Interviewer: What surface does this nanobody cover? The target is an HTH merR-type domain-containing protein from Cyanophyceae.

Target: MAPQVIQANGHTLQELAWRLSTVRRKRVPIRTLRWWIEQLHMEPNEYGLYDDSDLALLISLVLFLKRCRSVAKFKTLLLQELETHAP

Starting nanobody: EVQLQASGGGFVQPGGSLRLSCAASGYDLSDLTVGWFRQAPGKEREFVSAISSSGSGTTYYADSVKGRFTISRDNSKNTVYLQMNSLRAEDTATYYCAPALYIRGFWFSLGFDYWGQGTQVTVSS

The predicted pose of the binder on its target:
Amino acid sequence: MAPQVIQANGHTLQELAWRLSTVRRKRVPIRTLRWWIEQLHMEPNEYGLYDDSDLALLISLVLFLKRCRSVAKFKTLLLQELETHAP
Amino acid sequence: EVQLQASGGGFVQPGGSLRLSCAASGYDLSDLTVGWFRQAPGKEREFVSAISSSGSGTTYYADSVKGRFTISRDNSKNTVYLQMNSLRAEDTATYYCAPALYIRGFWFSLGFDYWGQGTQVTVSS
């Protein structure tokens, strides 16, 4: 009888770093991850956990950085995309 | 280098079917929420469908395609598919696959004009 509360699940910073390190194929230090979270204005829930959308956004950042080494450029492009879909 | 490549477009009659493929190179698609977006000449790019990277692979559809299009993922082939049935003239567009993100009720493409080329779907009698 194990409680399974999928909606309460989320990702710790350590889990995020591990998952992103796998995608990056290079270690993602916690300090780098905290900086990315700050740049993207990501907020954890009341338990300090990040949801799947947060993980998806960070994965996309990691993949983008492989071809363009600028978090600022990623943010600019993301804002342009948001403006295109929010009249 | 990481790329998502869309293929499978073509010329088809109204009511016909096509299956588009989105193949990844450079990493495992199972880690990525993949979206299909389309753009017709002179129109804004619009969301078509998405499949989540987490859970059971939850699927999402724009209202205009719901019931006619089906998105799926085949991890053994590192590919995402879009099965398009009951095609209509208004489905004519260039279709793109890209990493996708859902924010506050809207789906956004994170392809930024670099992640892959589109595939043309033309529906005409």

Designer: A largely helical face, with hydrophobic target residues such as Leu63, Phe74 and Leu78 beside the charged Arg67 and Glu81. The binder's CDR3 loop covers most of it. Numbering runs sequentially along each chain, without an antibody scheme. All structures and binding effects here are computed, not measured.

Interviewer: The first round is Ser109→Glu + Phe112→Leu in CDR3. Ser109 hydrogen-bonds through the backbone to target Glu81, and Phe112 rests on target Phe74, Leu77 and Leu78. Is this likely to harm predicted binding?

Designer: Yes, likely very harmful. No reliable complex emerges. A new acid near Glu81 may be repelled, though the lost ring could also matter.

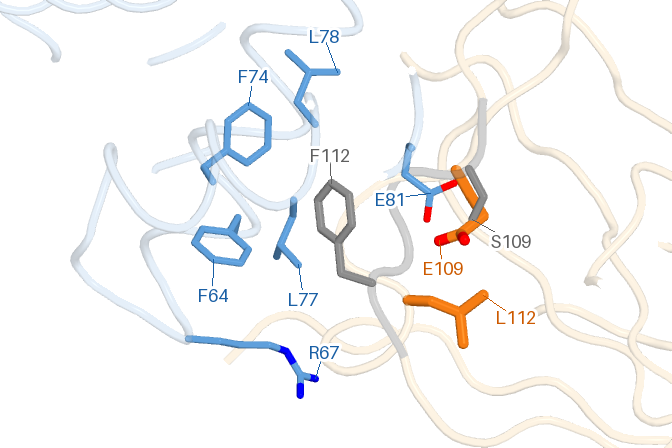
Phe112→Leu + Ser109→Glu near Phe74, Leu78 and Glu81, with old side chains gray, new ones orange and target residues blue. Throughout, dashed lines are the polar contacts of just the one model drawn; only those that persist from model to model count as bonds in the text.

Interviewer: Next is Leu101→Tyr + Ser109→Phe + Leu110→Arg. Leu101 touches target Ser53, Ser109 has its Glu81 bond, and Leu110 touches target Ser60. Is this expected to strengthen binding?

Designer: No, it probably weakens it greatly. The binder finds no convincing placement. Arginine may be ill suited to the hydrophobic surroundings, but the swaps cannot be separated.

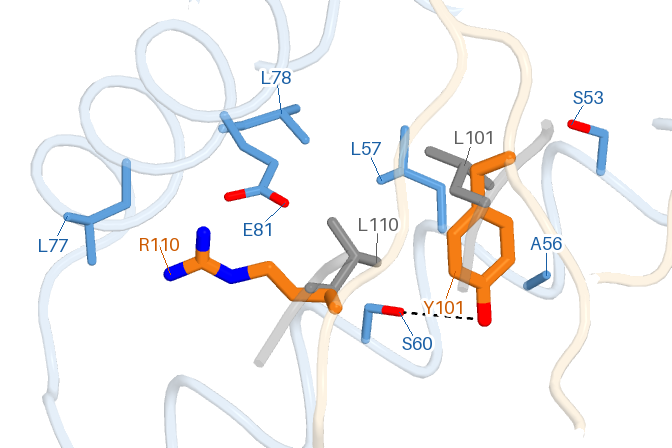
Leu110→Arg + Leu101→Tyr near target Ser53, Ser60 and Leu78.

Interviewer: In Leu101→Phe + Phe108→Leu, Leu101 again starts on Ser53, while Phe108 lies against target Glu81, Leu82 and His85. Is predicted binding diminished?

Designer: No, it is greatly enhanced, and this becomes the running best. The binder shifts: Phe101 reaches target Ala56, Leu57, Ser60 and Leu78, Leu108 keeps the old partners, and Leu110 moves onto Phe74. The ring plausibly fills a hydrophobic space between helices, though either swap may contribute.

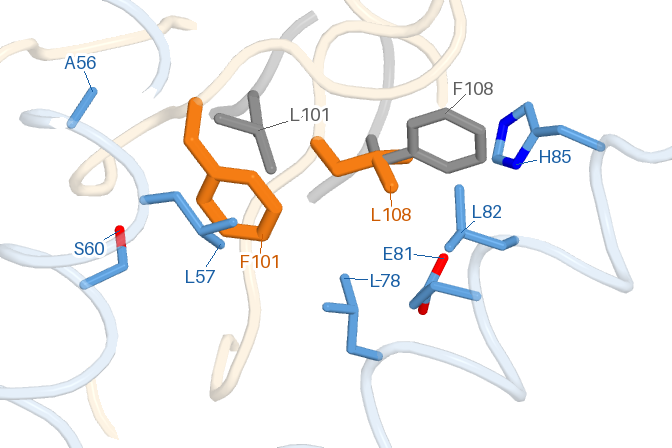
Phe108→Leu + Leu101→Phe near target Leu57, Leu78, Leu82 and His85.

Interviewer: Now Ile103→Arg + Phe106→Tyr + Leu110→Ile, all in CDR3. On the target, Ile103 touches Leu78 and Leu82, Phe106 touches His85, and Leu110 touches Phe74, Leu77, Leu78 and Glu81. How does predicted affinity compare?

Designer: It outperforms the running best, so all three carry forward. Arg103 forms a salt bridge with target Asp54 and leans on Leu57, Tyr106 hydrogen-bonds to the His85 backbone, and Ile110 adds target Phe64. Charge pairing and fuller packing may both help.

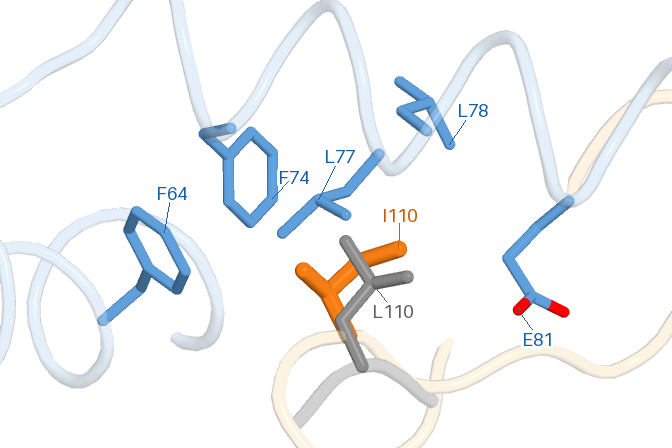
Leu110→Ile among target Phe64, Phe74, Leu77 and Leu78.

Interviewer: Thr33 in CDR1 only grazes target Ala56, while Phe101 has its four partners. Should Thr33→Asn + Phe101→Ile bind worse?

Designer: Yes, far worse by prediction. Asn33 remains marginal, while Ile101 loses Ser60 and Leu78. The shorter side chain probably cannot span the gap.

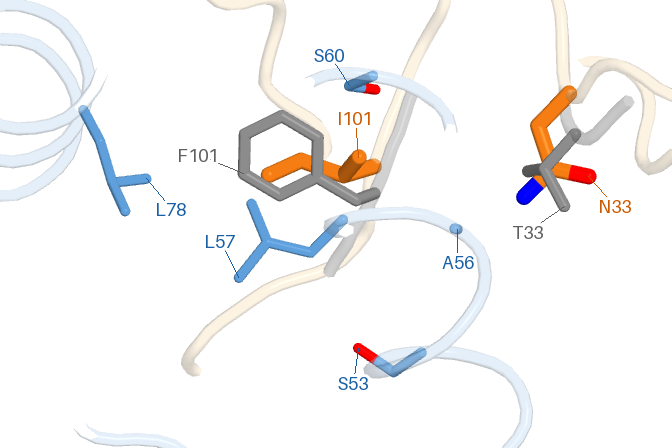
Phe101→Ile + Thr33→Asn near target Ala56, Leu57, Ser60 and Leu78.

Interviewer: Arg103 pairs with target Asp54, and Leu108 lies on Glu81, Leu82 and His85. Is Arg103→Glu + Leu108→Phe likely to be harmful?

Designer: Yes, likely very harmful. Glu103 loses the salt bridge and merely brushes target Ser53, while Phe108 trades His85 for Leu78. Reversing the charge near an aspartate is a plausible cause.

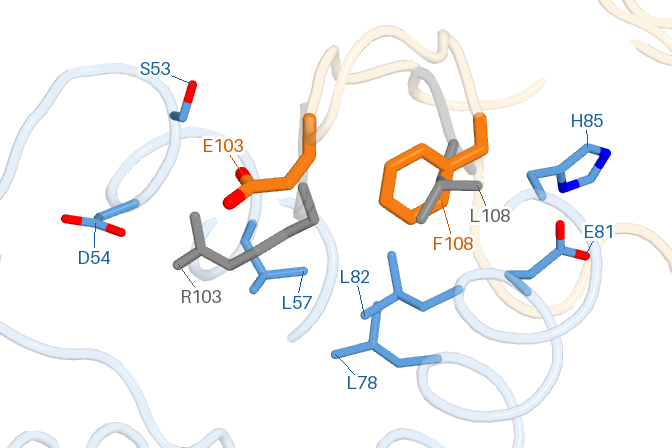
Leu108→Phe + Arg103→Glu near target Asp54, Leu78 and His85.

Interviewer: Take Phe101→Leu + Arg103→Asp + Tyr106→Ile. These residues currently span target Leu57 and Leu78, pair with Asp54 and bond to His85, respectively. Is this variant predicted to bind more strongly?

Designer: No, its predicted binding is much weaker. Leu101 retains only Leu57, and Asp103 has no salt bridge. Ile106 touches target His85, Ala86 and Pro87 but cannot make the hydrogen bond. Several anchors seem to fail together.

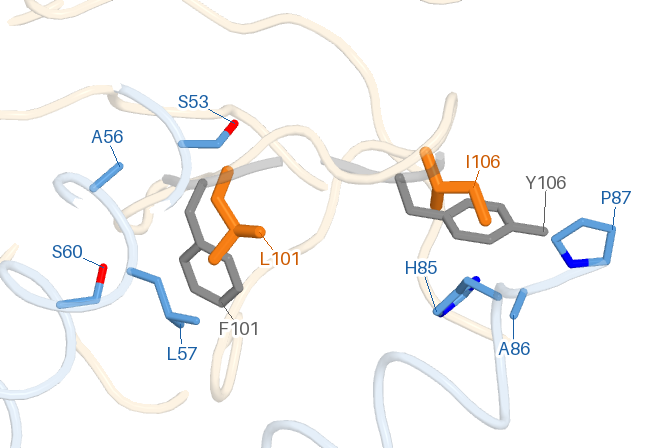
Phe101→Leu + Tyr106→Ile near target Leu57, His85, Ala86 and Pro87.

Interviewer: Tyr102 makes a backbone hydrogen bond to target Ser53, and Phe112 by now has no stable contact. Does Tyr102→Arg + Phe112→Glu diminish predicted binding?

Designer: No, it enhances it, giving a new running best. Arg102 keeps the backbone bond, and the binder's framework Arg45 pairs with Glu81 and touches His85. Yet Glu112 sits near the like-charged Glu81, and Tyr106 loses its hydrogen bond. The contacts do not clearly explain the gain.

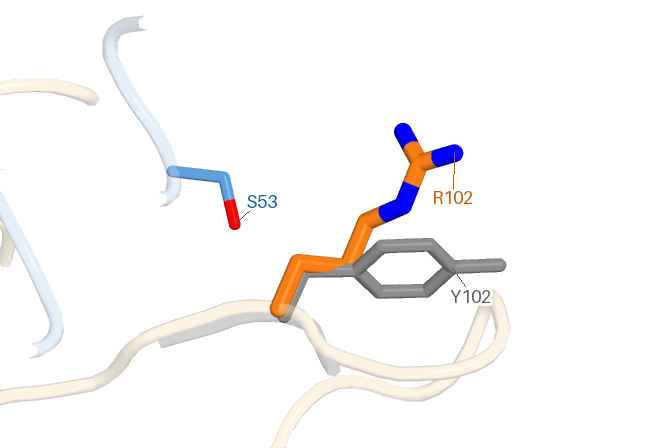
Tyr102→Arg beside target Ser53.

Interviewer: Thr33 now rests on target Ala56, and Ser109 has its backbone bond to Glu81. How does Thr33→Asp + Ser109→Lys compare?

Designer: It is predicted to outperform the running best, and both swaps stay. Asp33 hardly reaches Ala56, Lys109 keeps the backbone bond, and the binder's Tyr114 and Trp115 gain Phe64. Positive charge may suit Glu81's neighborhood, although Lys109 shows no salt bridge.

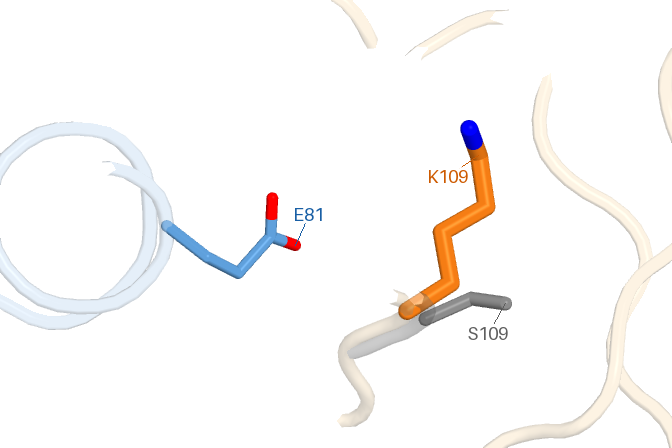
Ser109→Lys beside target Glu81.

Interviewer: Arg104 touches target Leu82 and Ala86, bonding to the latter's backbone. Ile110 sits among Phe64, Phe74, Leu77 and Leu78. Should Arg104→Thr + Ile110→Met bind worse?

Designer: Yes, it is expected to be far worse, with no dependable pose. Threonine may be too short for arginine's job, or flexible methionine may fit the cluster poorly.

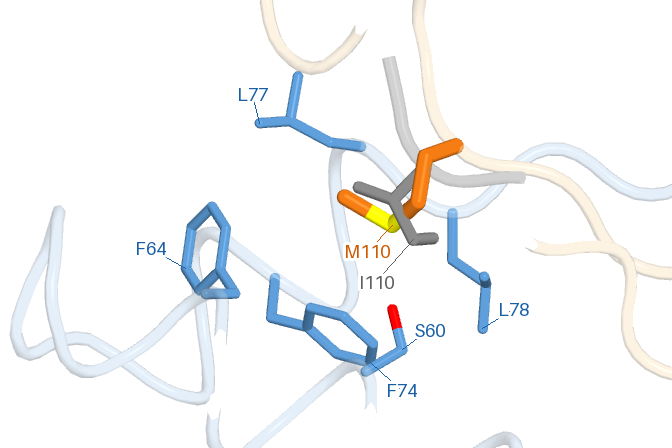
Ile110→Met among target Phe64, Phe74, Leu77 and Leu78.

Interviewer: With Lys109 bonded to target Glu81 and Ile110 in that same cluster, is Lys109→His + Ile110→Trp likely to do harm?

Designer: Yes, likely severe harm. The modelled complex is again unreliable. Tryptophan may overfill the site, and histidine gives up most of the positive charge.

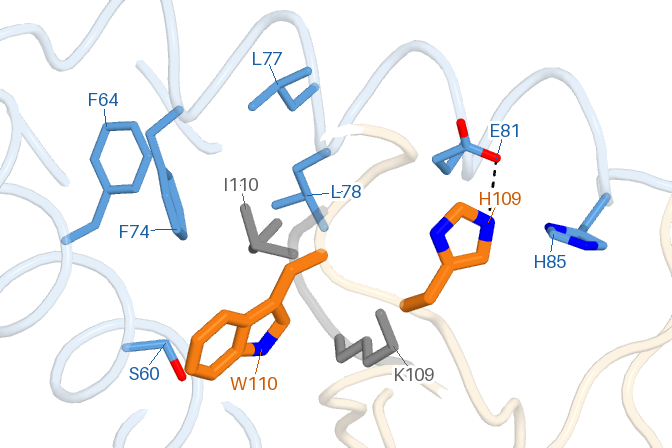
Ile110→Trp + Lys109→His near target Phe64, Phe74 and Glu81.

Interviewer: Arg104 holds target Leu82 and Ala86, and Tyr106 now rests on Ala86 too. Is Arg104→Val + Tyr106→Phe expected to strengthen binding?

Designer: No, it probably weakens it sharply, leaving no trustworthy pose. Valine lacks arginine's reach and polar tip, which may matter, but this round alone cannot assign blame.

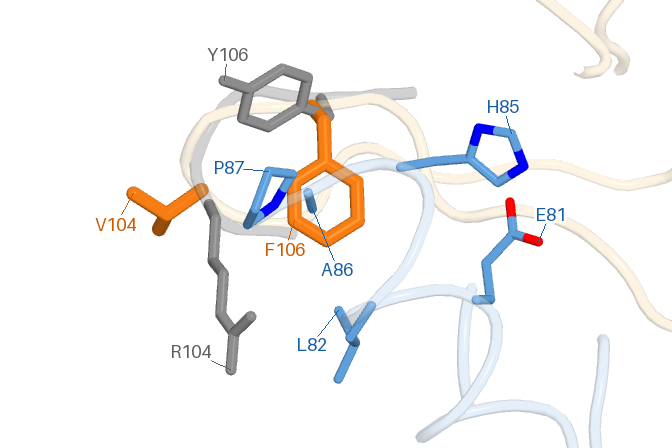
Arg104→Val + Tyr106→Phe, laid onto the earlier design's pose, near target Leu82 and Ala86.

Interviewer: Next is Asp31→Trp + Ala100→Ser + Leu108→Ile. Asp31 in CDR1 skims target Ile59, Ala100 in CDR3 skims Ala56, and Leu108 contacts Glu81, His85 and Ala86. Is predicted binding diminished?

Designer: Yes, greatly. Trp31 finds target Arg19 and Ser100 stays peripheral. Ile108 touches Glu81 and Leu82 but leaves His85 and Ala86, while Arg104 loses its hydrogen bond. Isoleucine's earlier branching may unsettle this part of the loop.

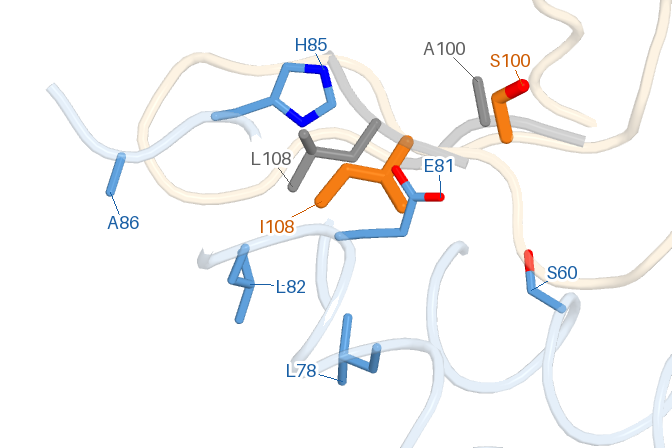
Leu108→Ile + Ala100→Ser near target Ser60, Glu81, His85 and Ala86.

Interviewer: Asp31 skims Ile59, Tyr106 touches Ala86, and Tyr114 in CDR3 lies on target Phe64 and Arg67, with a backbone bond to Arg67. How does Asp31→Lys + Tyr106→Phe + Tyr114→Leu compare?

Designer: Its predicted affinity closely matches the running best, which stays. Lys31 is equally marginal, Phe106 keeps Ala86, and Leu114 keeps both partners without the bond. Tolerance of Phe106 here points to Arg104→Val as the likelier cause of that earlier loss.

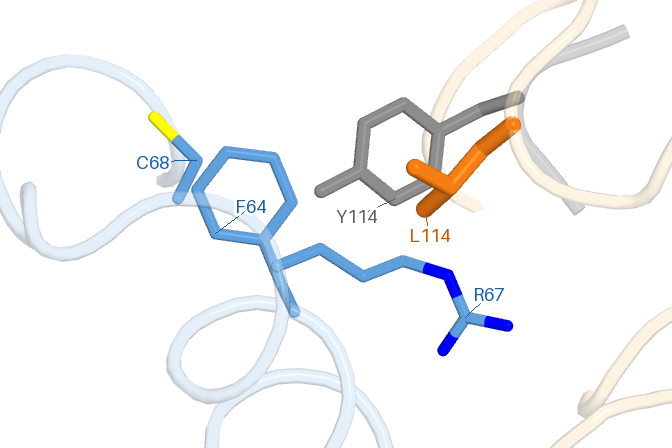
Tyr114→Leu beside target Phe64 and Arg67.

Interviewer: Tyr27 in CDR1 covers target Val23 and Leu63, and Phe101 still reaches across to Leu78. Should Tyr27→His + Phe101→Leu bind worse?

Designer: Yes, far worse in the prediction. His27 makes only glancing contact with target Val23 and Arg25, Leu101 loses Ser60 and Leu78, and Arg45 loses its salt bridge. Both smaller side chains probably leave hydrophobic surface uncovered.

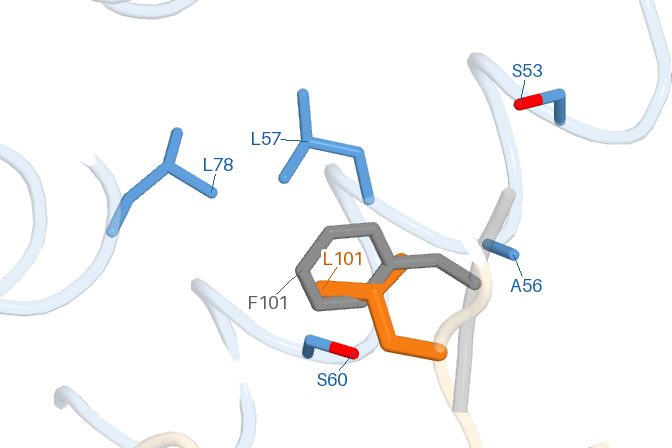
Phe101→Leu near target Ala56, Leu57, Ser60 and Leu78.

Interviewer: Phe101 sits between target Leu57 and Leu78, and Arg104 bonds to Ala86. Is Phe101→Tyr + Arg104→Lys likely to be harmful?

Designer: Yes, likely very harmful, with no credible placement. The added hydroxyl may not fit, or lysine may not reproduce arginine's hydrogen bonding.

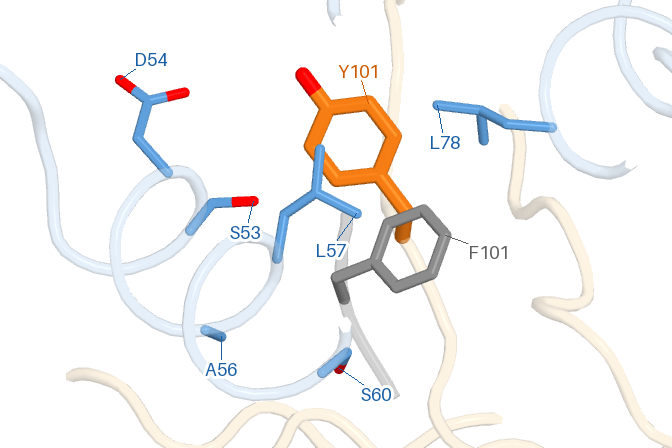
Phe101→Tyr near target Ala56, Leu57, Ser60 and Leu78.

Interviewer: With Asp31 grazing target Ile59 and Tyr106 on Ala86, is Asp31→Tyr + Tyr106→Phe predicted to strengthen binding?

Designer: No, it is probably neutral, so the running best stays. Tyr31 gains target Thr22 and Val23, and Phe106 keeps Ala86. Extra contact at this edge seems to add little.

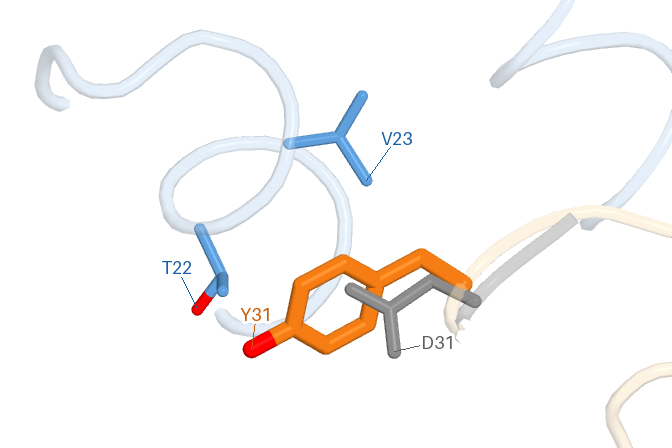
Asp31→Tyr beside target Thr22 and Val23.

Interviewer: Which design is best overall?

Designer: The one from round nine, carrying Thr33→Asp + Leu101→Phe + Tyr102→Arg + Ile103→Arg + Phe106→Tyr + Phe108→Leu + Ser109→Lys + Leu110→Ile + Phe112→Glu. It is predicted to bind far better than the start, with a confidently modelled interface.

Final sequence: EVQLQASGGGFVQPGGSLRLSCAASGYDLSDLDVGWFRQAPGKEREFVSAISSSGSGTTYYADSVKGRFTISRDNSKNTVYLQMNSLRAEDTATYYCAPAFRRRGYWLKIGEDYWGQGTQVTVSS

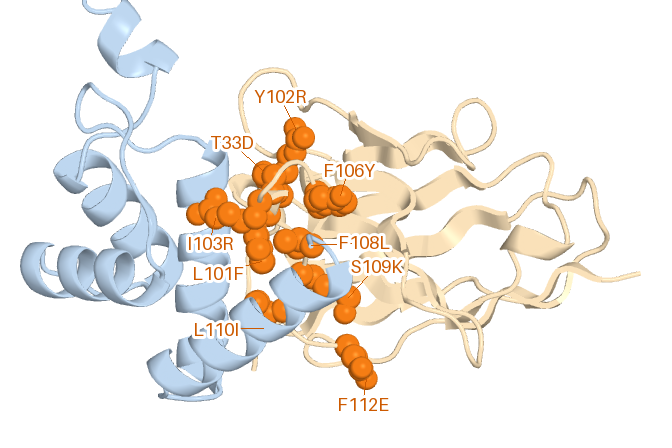
The final complex, with the target pale blue, the binder pale orange and side chains changed from the start as orange spheres.

Interviewer: So what does this target want from a binder?

Designer: The predictions favor a hydrophobic center: binder Phe101 spanning target Leu57 and Leu78, Ile110 among Phe64, Phe74, Leu77 and Leu78, and Leu108 against Glu81 and His85. Around it they favor positive residues, with Arg103 at target Asp54, Arg45 and Lys109 by Glu81, and Arg104 reaching the Ala86 backbone. Binder Tyr27 and Trp115 cover target Leu63, while position 106 accepts either tyrosine or phenylalanine and position 31 appears tolerant.

Since the swaps come in groups, each preference is an inference. The predictions argue against smaller side chains or tyrosine at binder position 101, acids at 103 or 109, any tested replacement of Arg104, and long, bulky or charged residues at 110.